# Fitting an antibody to a PriB/PriC domain protein

A lone tryptophan sits on a helix of the primosomal replication protein PriB/PriC domain protein from Xanthomonadaceae, with a glutamate beside it and a lysine one turn away. It belongs to a site of helices, strands and loops, targeted here by an antibody Fv.

Target sequence: MPTPAQTMLEMYLAAEAAVLQGQSFRMGERQLNRADLAEIRAGRREWEAKVNMQARGGGRVSVSLADFRERE

Starting antibody: VH: QVQLVQSGAEVKKPGASVKVSCKAFGYSFRFYAIHWVRQAPGQGLEWVGWIIPRDGETRYAQKFQGRVTMTRDTSISTAYMELSRLRSDDTAVYYCARDPYFFDIHYLDYWGQGTMVTVSS VL: DIQMTQSPSSVSASVGDRVTIACQASQSISDKLNWYQQRPGKAPQLLIYKAYYLESGVPSRFSGSGSGTDFTLTINSLQPEDFATYYCQQYNSLPFTFGGGTKLEIK

Here is the predicted structure of the unmutated complex.
């Protein structure tokens, strides 16, 4: 089962993919579009770093980050 | 690095108002909620309320309803809390704190340094 | 409002000890509970969110457990920097509420 941090990263990855294709993306209560791309990328980078930190230092997490990337 | 920097200490008389600012650095201000939490000297933590990103929607604890106003200015990544009709039991350190705010998950991952508000006659 | 009760209110322990801190909600809050650490004169810092998950940079000697109404923070092999006050906080319903705190003191 993905952690909340992994879920957040997945949402940012999906948002980035959608807005780069010219689509809008609903992230919880928020509607995101191409104009939000810079903020979406900043969020993806922050949460990717948090997920990577957990996988390397905080615990030997068995869940693969590849499961999140399949949905680009 | 994510950082929240608050305005300086305030000394007020009963009946006055105070407005505390909280400037955000190192993240997309509109994407994260800002909570305000206070701590009276020697006491625990008390939730005052929050302001939701993007649209400015606010929620206040009932005991502050009618006396507190939370606002933000996204152009300078700054949140504000104004508390009116101050009384001596409003003396506390007031913290702002960031919440990733996604779905029904809420936690305060970064906190400002706190702003001491002292209310005395 | 949901009342959060922490116990004990204070505890004395030595470096290397294992300590548990309890938090009880007045009604079920599912797993919607966070833990914060506050060192004297400093702002609180997030330790654990959603009952179980360590915040980034928090040492693995911290762990959280529980659901419903009864929750526990465990600190294994206490370090000098762990002497602080610990607060639980529910986010199941507004207003969000904190426990009264548990002060962990050096023995």
């Amino acid at each position: 089962m993905p952690t909340p941090a992994q879920t957040m990263l997945e949402m940012y990855l999906a948002a980035e993919a959608a807005v780069l294709q010219g689509q809008s993306f609903r992230m919880g209560e928020r509607q995101l579009n191409r104009a939000d791309l810079a903020e979406i990328r900043a969020g993806r980078r922050e949460w990717e770093a948090k997920v990577n930190m957990q996988a390397r230092g905080g615990g030997r997490v068995s869940v693969s980050l590849a499961d999140f990337r399949e949905r680009e | 690095q994510v950082q929240l920097v608050q305005s300086g200490a305030e000394v007020k008389k009963p009946g006055a108002s105070v407005k505390v600012s909280c400037k955000a650095f190192g993240y997309s201000f509109r994407f994260y909620a800002i909570h305000w939490v206070r701590q009276a000297p020697g006491q625990g933590l008390e939730w005052v309320g929050w302001i939701i990103p993007r649209d400015g929607e606010t929620r206040y604890a009932q005991k502050f309803q009618g006396r507190v106003t939370m606002t933000r200015d996204t152009s300078i990544s700054t949140a504000y809390m104004e508390l009116s009709r101050l009384r001596s039991d409003d003396t506390a350190v007031y913290y702002c704190a960031r919440d990733p705010y996604f779905f029904d998950i809420h936690y305060l991952d970064y906190w400002g340094q706190g702003t001491m508000v002292t209310v005395s006659s | 409002d949901i009342q959060m009760t922490q116990s004990p209110s204070s505890v004395s322990a030595s470096v290397g000890d294992r300590v548990t801190i309890a938090c009880q909600a007045s009604q079920s809050i599912s797993d919607k509970l966070n833990w914060y650490q506050q060192r004297p004169g400093k702002a609180p810092q997030l330790l654990i969110y959603k009952a179980y998950y360590l915040e980034s940079g928090v040492p693995s000697r911290f762990s959280g457990s529980g659901s419903g109404t009864d929750f526990t923070l465990t600190i294994n092999s206490l370090q000098p920097e762990d002497f602080a006050t610990y607060y639980c906080q529910q986010y199941n319903s507004l207003p969000f509420t904190f426990g009264g705190g548990t002060k962990l003191e050096i023995k």

Every complex described is a computer model, and every binding outcome is predicted from those models rather than measured. Each design mutates the incumbent, meaning the best antibody so far. Antibody residues are labelled HC (heavy chain) or LC (light chain), while unlabelled residues belong to the target. Numbering runs sequentially along each chain.

## HC F31D

Can aspartate replace a phenylalanine in CDR-H1?

Prediction: HC F31D is computed to be unfavorable, so the starting antibody stays. HC Phe31 rests against Tyr12, Leu32 and Glu39, and its backbone hydrogen-bonds to target Arg30. The mutant cannot be placed reliably. A short acid probably suits neither the hydrophobic neighbors nor the negative charge of Glu39.

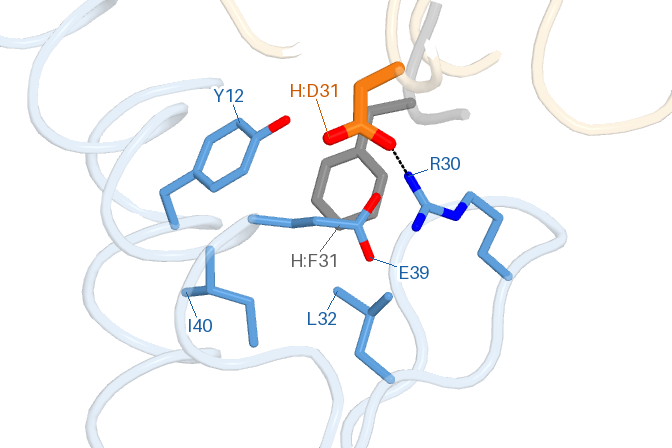
HC F31D, with the old side chain in gray, the new one in orange, and target Tyr12, Arg30, Leu32, Glu39 and Ile40 in blue. Here and below, any dashes link polar atoms that lie close in one sampled model; the text counts only contacts that most of the models share.

## HC R30S

What happens when a CDR-H1 arginine shrinks to serine?

Prediction: HC R30S is computed to be neutral and is not kept. HC Arg30 forms salt bridges with Asp36 and Glu39, whereas serine hydrogen-bonds to Glu39. The charge pairing may add little once the cost of shedding water is paid.

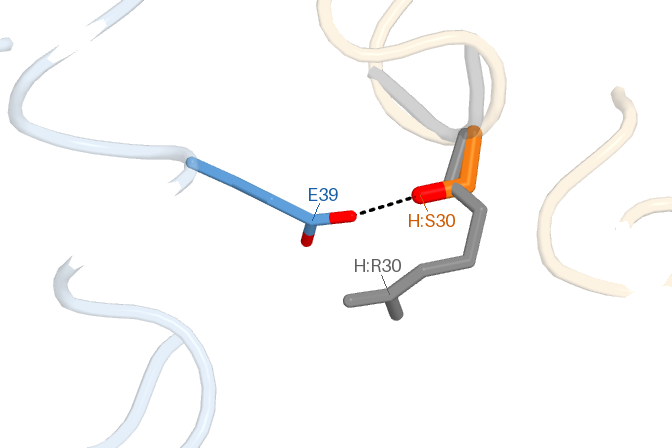
HC R30S beside target Glu39, with the old antibody overlaid on the new pose.

## HC S28K and HC Y107L

How does lysine in CDR-H1 combine with leucine in CDR-H3?

Prediction: The pair is expected to hurt, leaving the incumbent unchanged. HC Ser28 lies against Glu39, and HC Tyr107 only grazes Trp47. Lysine could in principle pair with the glutamate, but no dependable binding geometry emerges, and neither mutation can be blamed alone.

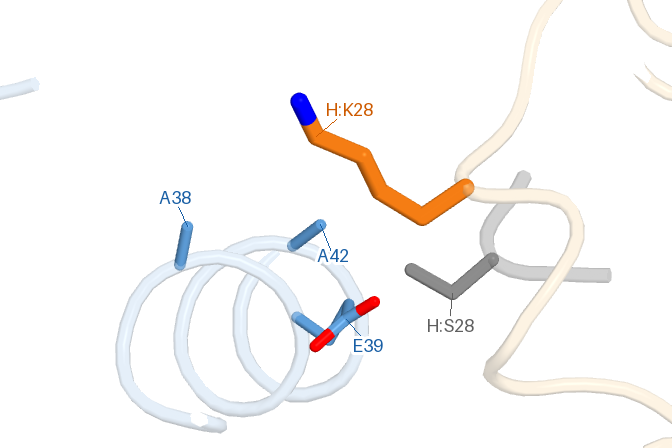
HC S28K near target Ala38, Glu39 and Ala42.

## HC S28R and LC Y53F

What about arginine at that CDR-H1 position, with phenylalanine in CDR-L2?

Prediction: This design is computed to be unfavorable and is dropped. In the incumbent, HC Ser28 meets Glu39, while LC Tyr53 leans on Thr3 and Pro4. The mutant's contacts are uncertain. A long, basic residue may fit poorly at HC position 28, though the lost tyrosine hydroxyl could also matter.

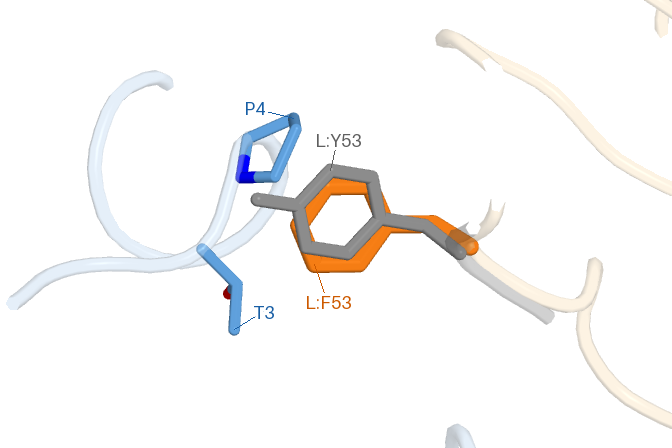
LC Y53F beside target Thr3 and Pro4.

## HC F31M

Can methionine replace the phenylalanine at HC position 31?

Prediction: HC F31M is expected to help, and it becomes the incumbent. Methionine keeps the contacts with Tyr12, Leu32 and Glu39 and the backbone hydrogen bond to target Arg30. HC Tyr101 also gains a backbone hydrogen bond to that arginine. A flexible hydrophobic chain may fill this patch while letting nearby loops settle.

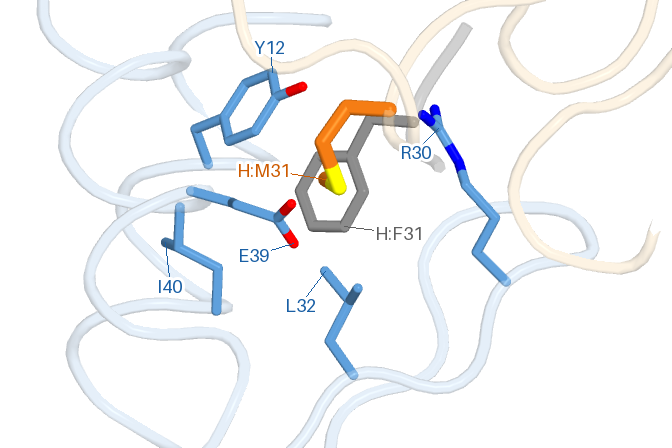
HC F31M among target Tyr12, Arg30, Leu32, Glu39 and Ile40.

## HC Y101H, HC Y107R and HC Y110L

What follows from replacing three CDR-H3 tyrosines?

Prediction: The trio is expected to hurt badly, so the incumbent holds. HC Tyr101 lies along target Arg30 and makes a backbone hydrogen bond to it. HC Tyr107 brushes Trp47, and HC Tyr110 has no lasting target contact. The mutant has no trustworthy placement, perhaps because some of these rings support the loop's shape.

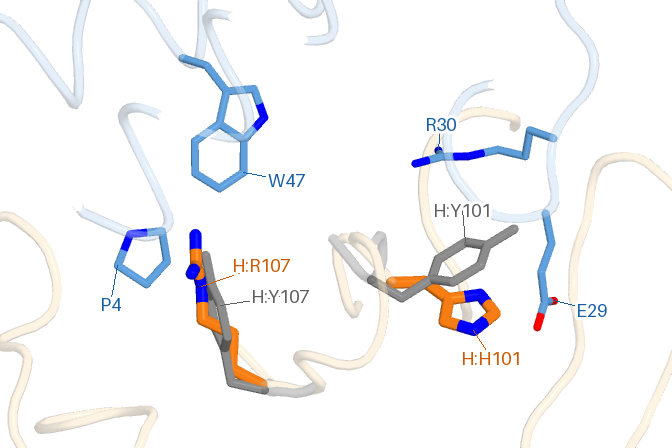
HC Y101H and HC Y107R overlaid on the earlier pose, with target Pro4, Glu29, Arg30 and Trp47.

## HC S28A and LC S56T

Do small changes to serines in CDR-H1 and CDR-L2 register?

Prediction: Together they are computed to be favorable, and both carry forward. HC Ala28 touches Glu39 as serine does. LC Ser56 only skims Lys50 and Met53, but threonine settles against Met53. Its extra methyl plausibly suits that hydrophobic side chain, although the credit cannot be divided between the mutations.

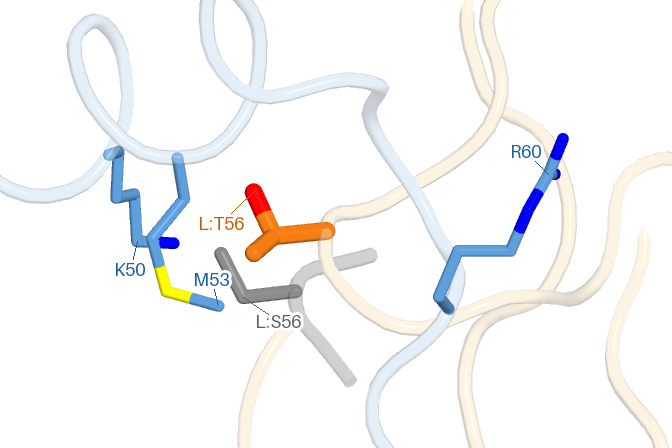
LC S56T near target Lys50, Met53 and Arg60.

## HC A28N, HC Y32R and LC T56W

How do larger residues at those positions fare, alongside a new CDR-H1 arginine?

Prediction: The combination is computed to be strongly unfavorable and is discarded. In the incumbent, HC Ala28 contacts Glu39, LC Thr56 contacts Met53, and HC Tyr32 hydrogen-bonds to Glu46 and Trp47. No convincing complex is modeled for the mutant, so crowding and lost hydrogen bonds remain only possible explanations.

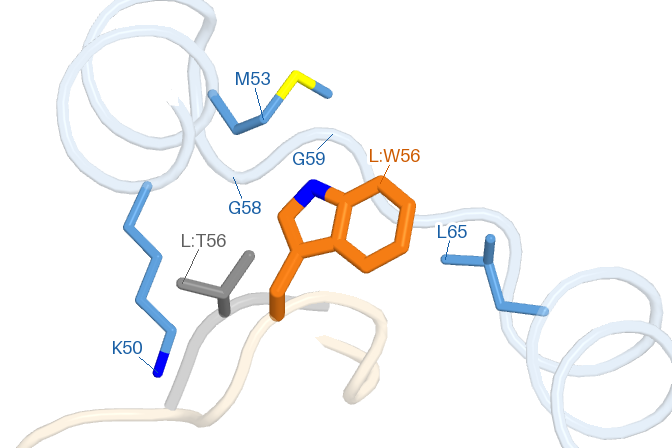
LC T56W with target Lys50, Met53, Gly58, Gly59 and Leu65.

## HC Y32H

Can histidine stand in for this CDR-H1 tyrosine?

Prediction: HC Y32H is expected to hurt substantially, and tyrosine stays. Histidine gives up the hydrogen bonds to Glu46 and Trp47, instead touching and hydrogen-bonding to Tyr12. A like-charge encounter between HC Asp109 and Glu46 also disappears. The new arrangement apparently makes a poor trade despite that relief.

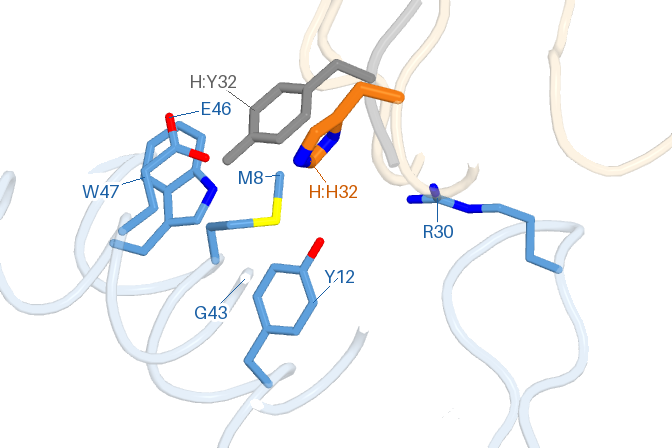
HC Y32H amid target Met8, Tyr12, Arg30, Gly43, Glu46 and Trp47.

## HC R54Y, HC F103T and LC Y49L

What if CDR-H2, CDR-H3 and the LC framework change together?

Prediction: These mutations are expected to help, and all enter the incumbent. HC Tyr54 preserves the arginine's contact with target Arg30 and its hydrogen bond to the Gln31 backbone. It exchanges the Asp36 salt bridge for a hydrogen bond and adds packing against Leu32 and Asp36.

HC Thr103 keeps Met11 but loses Gly28, and LC Leu49 still meets Pro4. The pose shifts, and LC Thr56 gains a hydrogen bond to Gln54. The tyrosine's broader packing may contribute, but this design does not isolate it.

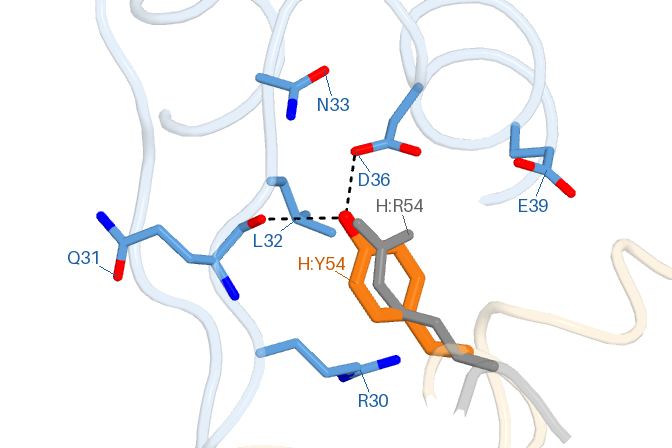
HC R54Y beside target Arg30, Gln31, Leu32 and Asp36.

## HC Y101F

Does the hydroxyl of this CDR-H3 tyrosine matter?

Prediction: HC Y101F is expected to make little difference, so the incumbent remains. Phenylalanine loses the packing against target Arg30 but keeps the backbone hydrogen bond to it. That bond needs no hydroxyl, which may explain the tolerance.

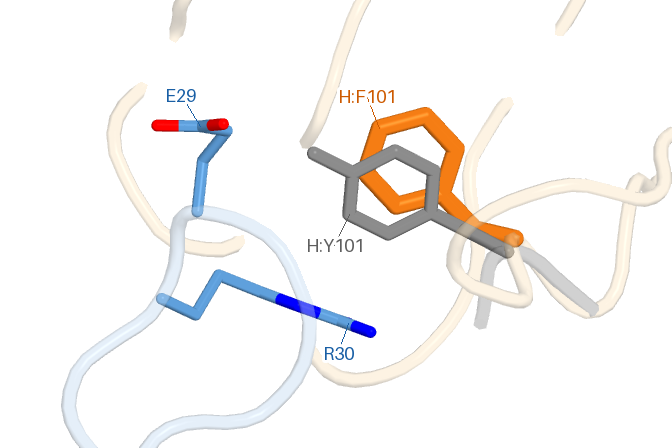
HC Y101F next to target Glu29 and Arg30.

## HC R59K and LC E55L

What do lysine in CDR-H2 and leucine in CDR-L2 bring?

Prediction: The pair is computed to be highly unfavorable and is not adopted. Neither residue at HC position 59 steadily touches the target. LC Glu55 forms a salt bridge with Lys50, whereas leucine finds no stable partner. Losing that bridge is the likelier cause, even though HC Tyr110 now hydrogen-bonds to Lys50, HC Pro100 reaches Met8, and HC Phe102 reaches Met11.

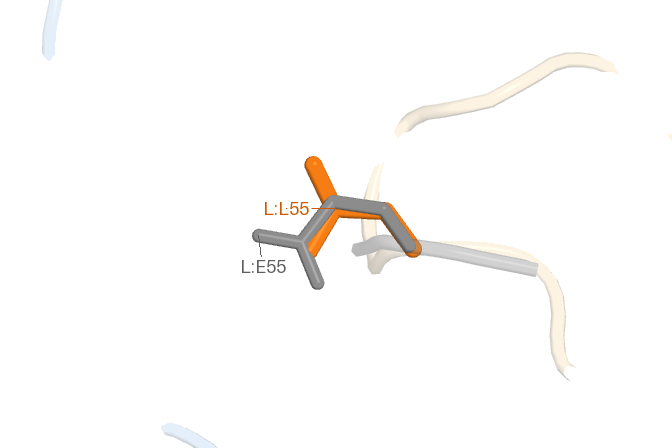
LC E55L, with the old antibody overlaid on the new pose.

## HC M31F and HC Y101F

How does restoring the CDR-H1 phenylalanine combine with removing the CDR-H3 hydroxyl?

Prediction: This design is expected to hurt, and the incumbent stands. Both positions keep their contacts, HC Phe31 adds Met27 and Ile40, and HC Phe102 picks up Met11. However, HC Tyr54 loses its packing and hydrogen bond with Asp36. Since HC Y101F alone is about neutral, suspicion falls on HC M31F, whose rigid ring may disturb its neighbors.

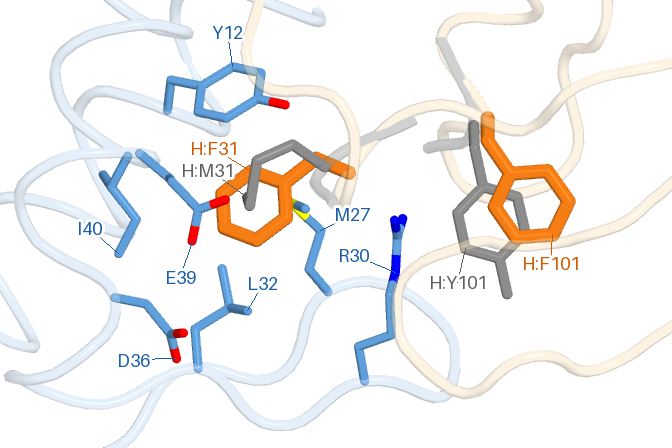
HC M31F and HC Y101F with target Tyr12, Met27, Arg30, Leu32, Asp36, Glu39 and Ile40.

## HC Y54N

Can asparagine do the job of the CDR-H2 tyrosine?

Prediction: HC Y54N is computed to be very unfavorable, so tyrosine is retained. Asparagine touches only target Arg30, losing the packing against Leu32 and Asp36 and the hydrogen bonds to Gln31 and Asp36. It is probably too short to span this patch, and a new contact between HC Pro100 and Met8 does not compensate.

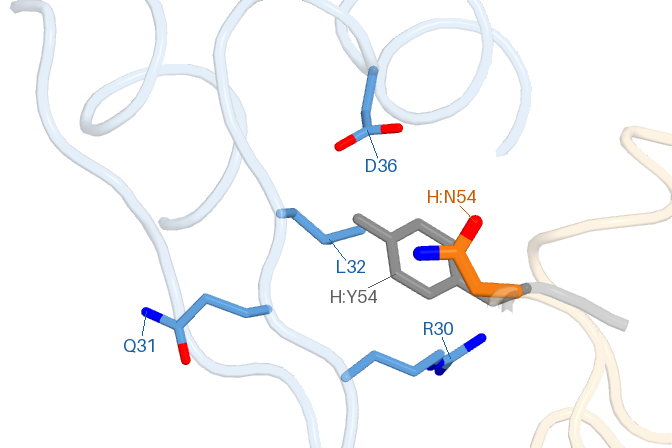
HC Y54N near target Arg30, Gln31, Leu32 and Asp36, with the old antibody overlaid on the new pose.

## HC Y32N

And what does asparagine do in place of HC Tyr32?

Prediction: HC Y32N is computed to be roughly neutral and is not carried forward. Tyrosine hydrogen-bonds to Glu46 and Trp47 and rests against the tryptophan, while asparagine just brushes target Arg30 in a shifted pose. The contacts do not explain why this is tolerated when histidine is not.

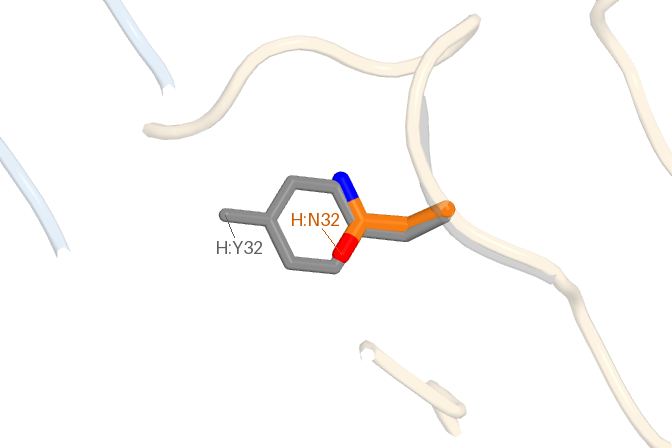
HC Y32N, with the old antibody overlaid on the new pose.

## HC Y27F, HC Y32F and LC E55R

What comes of removing CDR-H1 hydroxyls while reversing a CDR-L2 charge?

Prediction: The set is expected to hurt severely and is rejected. In the incumbent, HC Tyr27 hardly reaches Glu46, HC Tyr32 engages Glu46 and Trp47, and LC Glu55 pairs with Lys50. The mutant's placement is unresolved. Repulsion between LC Arg55 and Lys50 is plausible, though the other mutations may contribute.

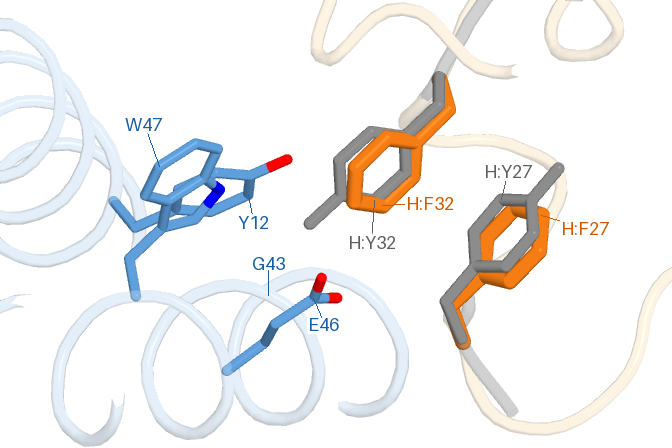
HC Y32F and HC Y27F with target Tyr12, Gly43, Glu46 and Trp47.

## The final design

The best design carries HC S28A, F31M, R54Y and F103T with LC Y49L and S56T. It is computed to be far more favorable than the start, and its interface is modeled with confidence.

Final antibody: VH: QVQLVQSGAEVKKPGASVKVSCKAFGYAFRMYAIHWVRQAPGQGLEWVGWIIPYDGETRYAQKFQGRVTMTRDTSISTAYMELSRLRSDDTAVYYCARDPYFTDIHYLDYWGQGTMVTVSS VL: DIQMTQSPSSVSASVGDRVTIACQASQSISDKLNWYQQRPGKAPQLLILKAYYLETGVPSRFSGSGSGTDFTLTINSLQPEDFATYYCQQYNSLPFTFGGGTKLEIK

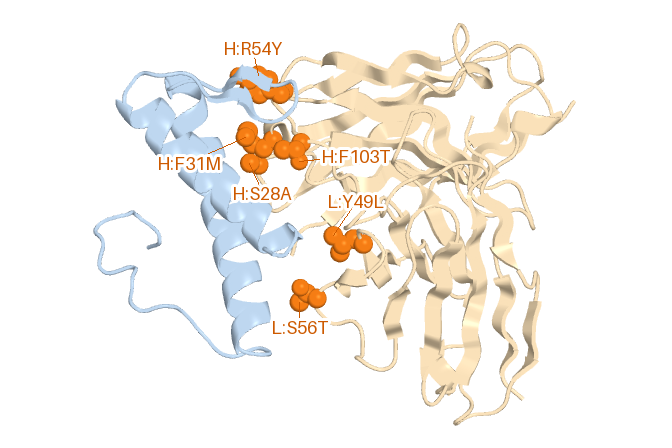
The whole final complex, with the target in pale blue, the antibody in pale orange, and side chains that differ from the start as orange spheres.

## What this target wants

The predictions favor flexible, hydrophobic methionine at HC position 31, against Tyr12 and Leu32, over phenylalanine or aspartate. At HC position 54 they favor tyrosine, which can both pack and hydrogen-bond across target Arg30, Gln31, Leu32 and Asp36. Evidence from combined mutations also supports an acid at LC position 55 facing Lys50, a small residue at HC position 28, and threonine at LC position 56.

The modeled interface further relies on HC Pro100, HC Phe102 and HC Thr103 covering Trp47, Thr7, Met8 and Met11, with LC Leu49 and LC Tyr53 over Pro4. HC position 30 tolerates serine, and HC position 101 accepts tyrosine or phenylalanine. HC position 32 accepts tyrosine or asparagine.

The predictions argue against histidine at HC position 32 and short asparagine at HC position 54. Less directly, they discourage long, basic residues at HC position 28, losing the charge partner of Lys50, and replacing several CDR-H3 tyrosines at once.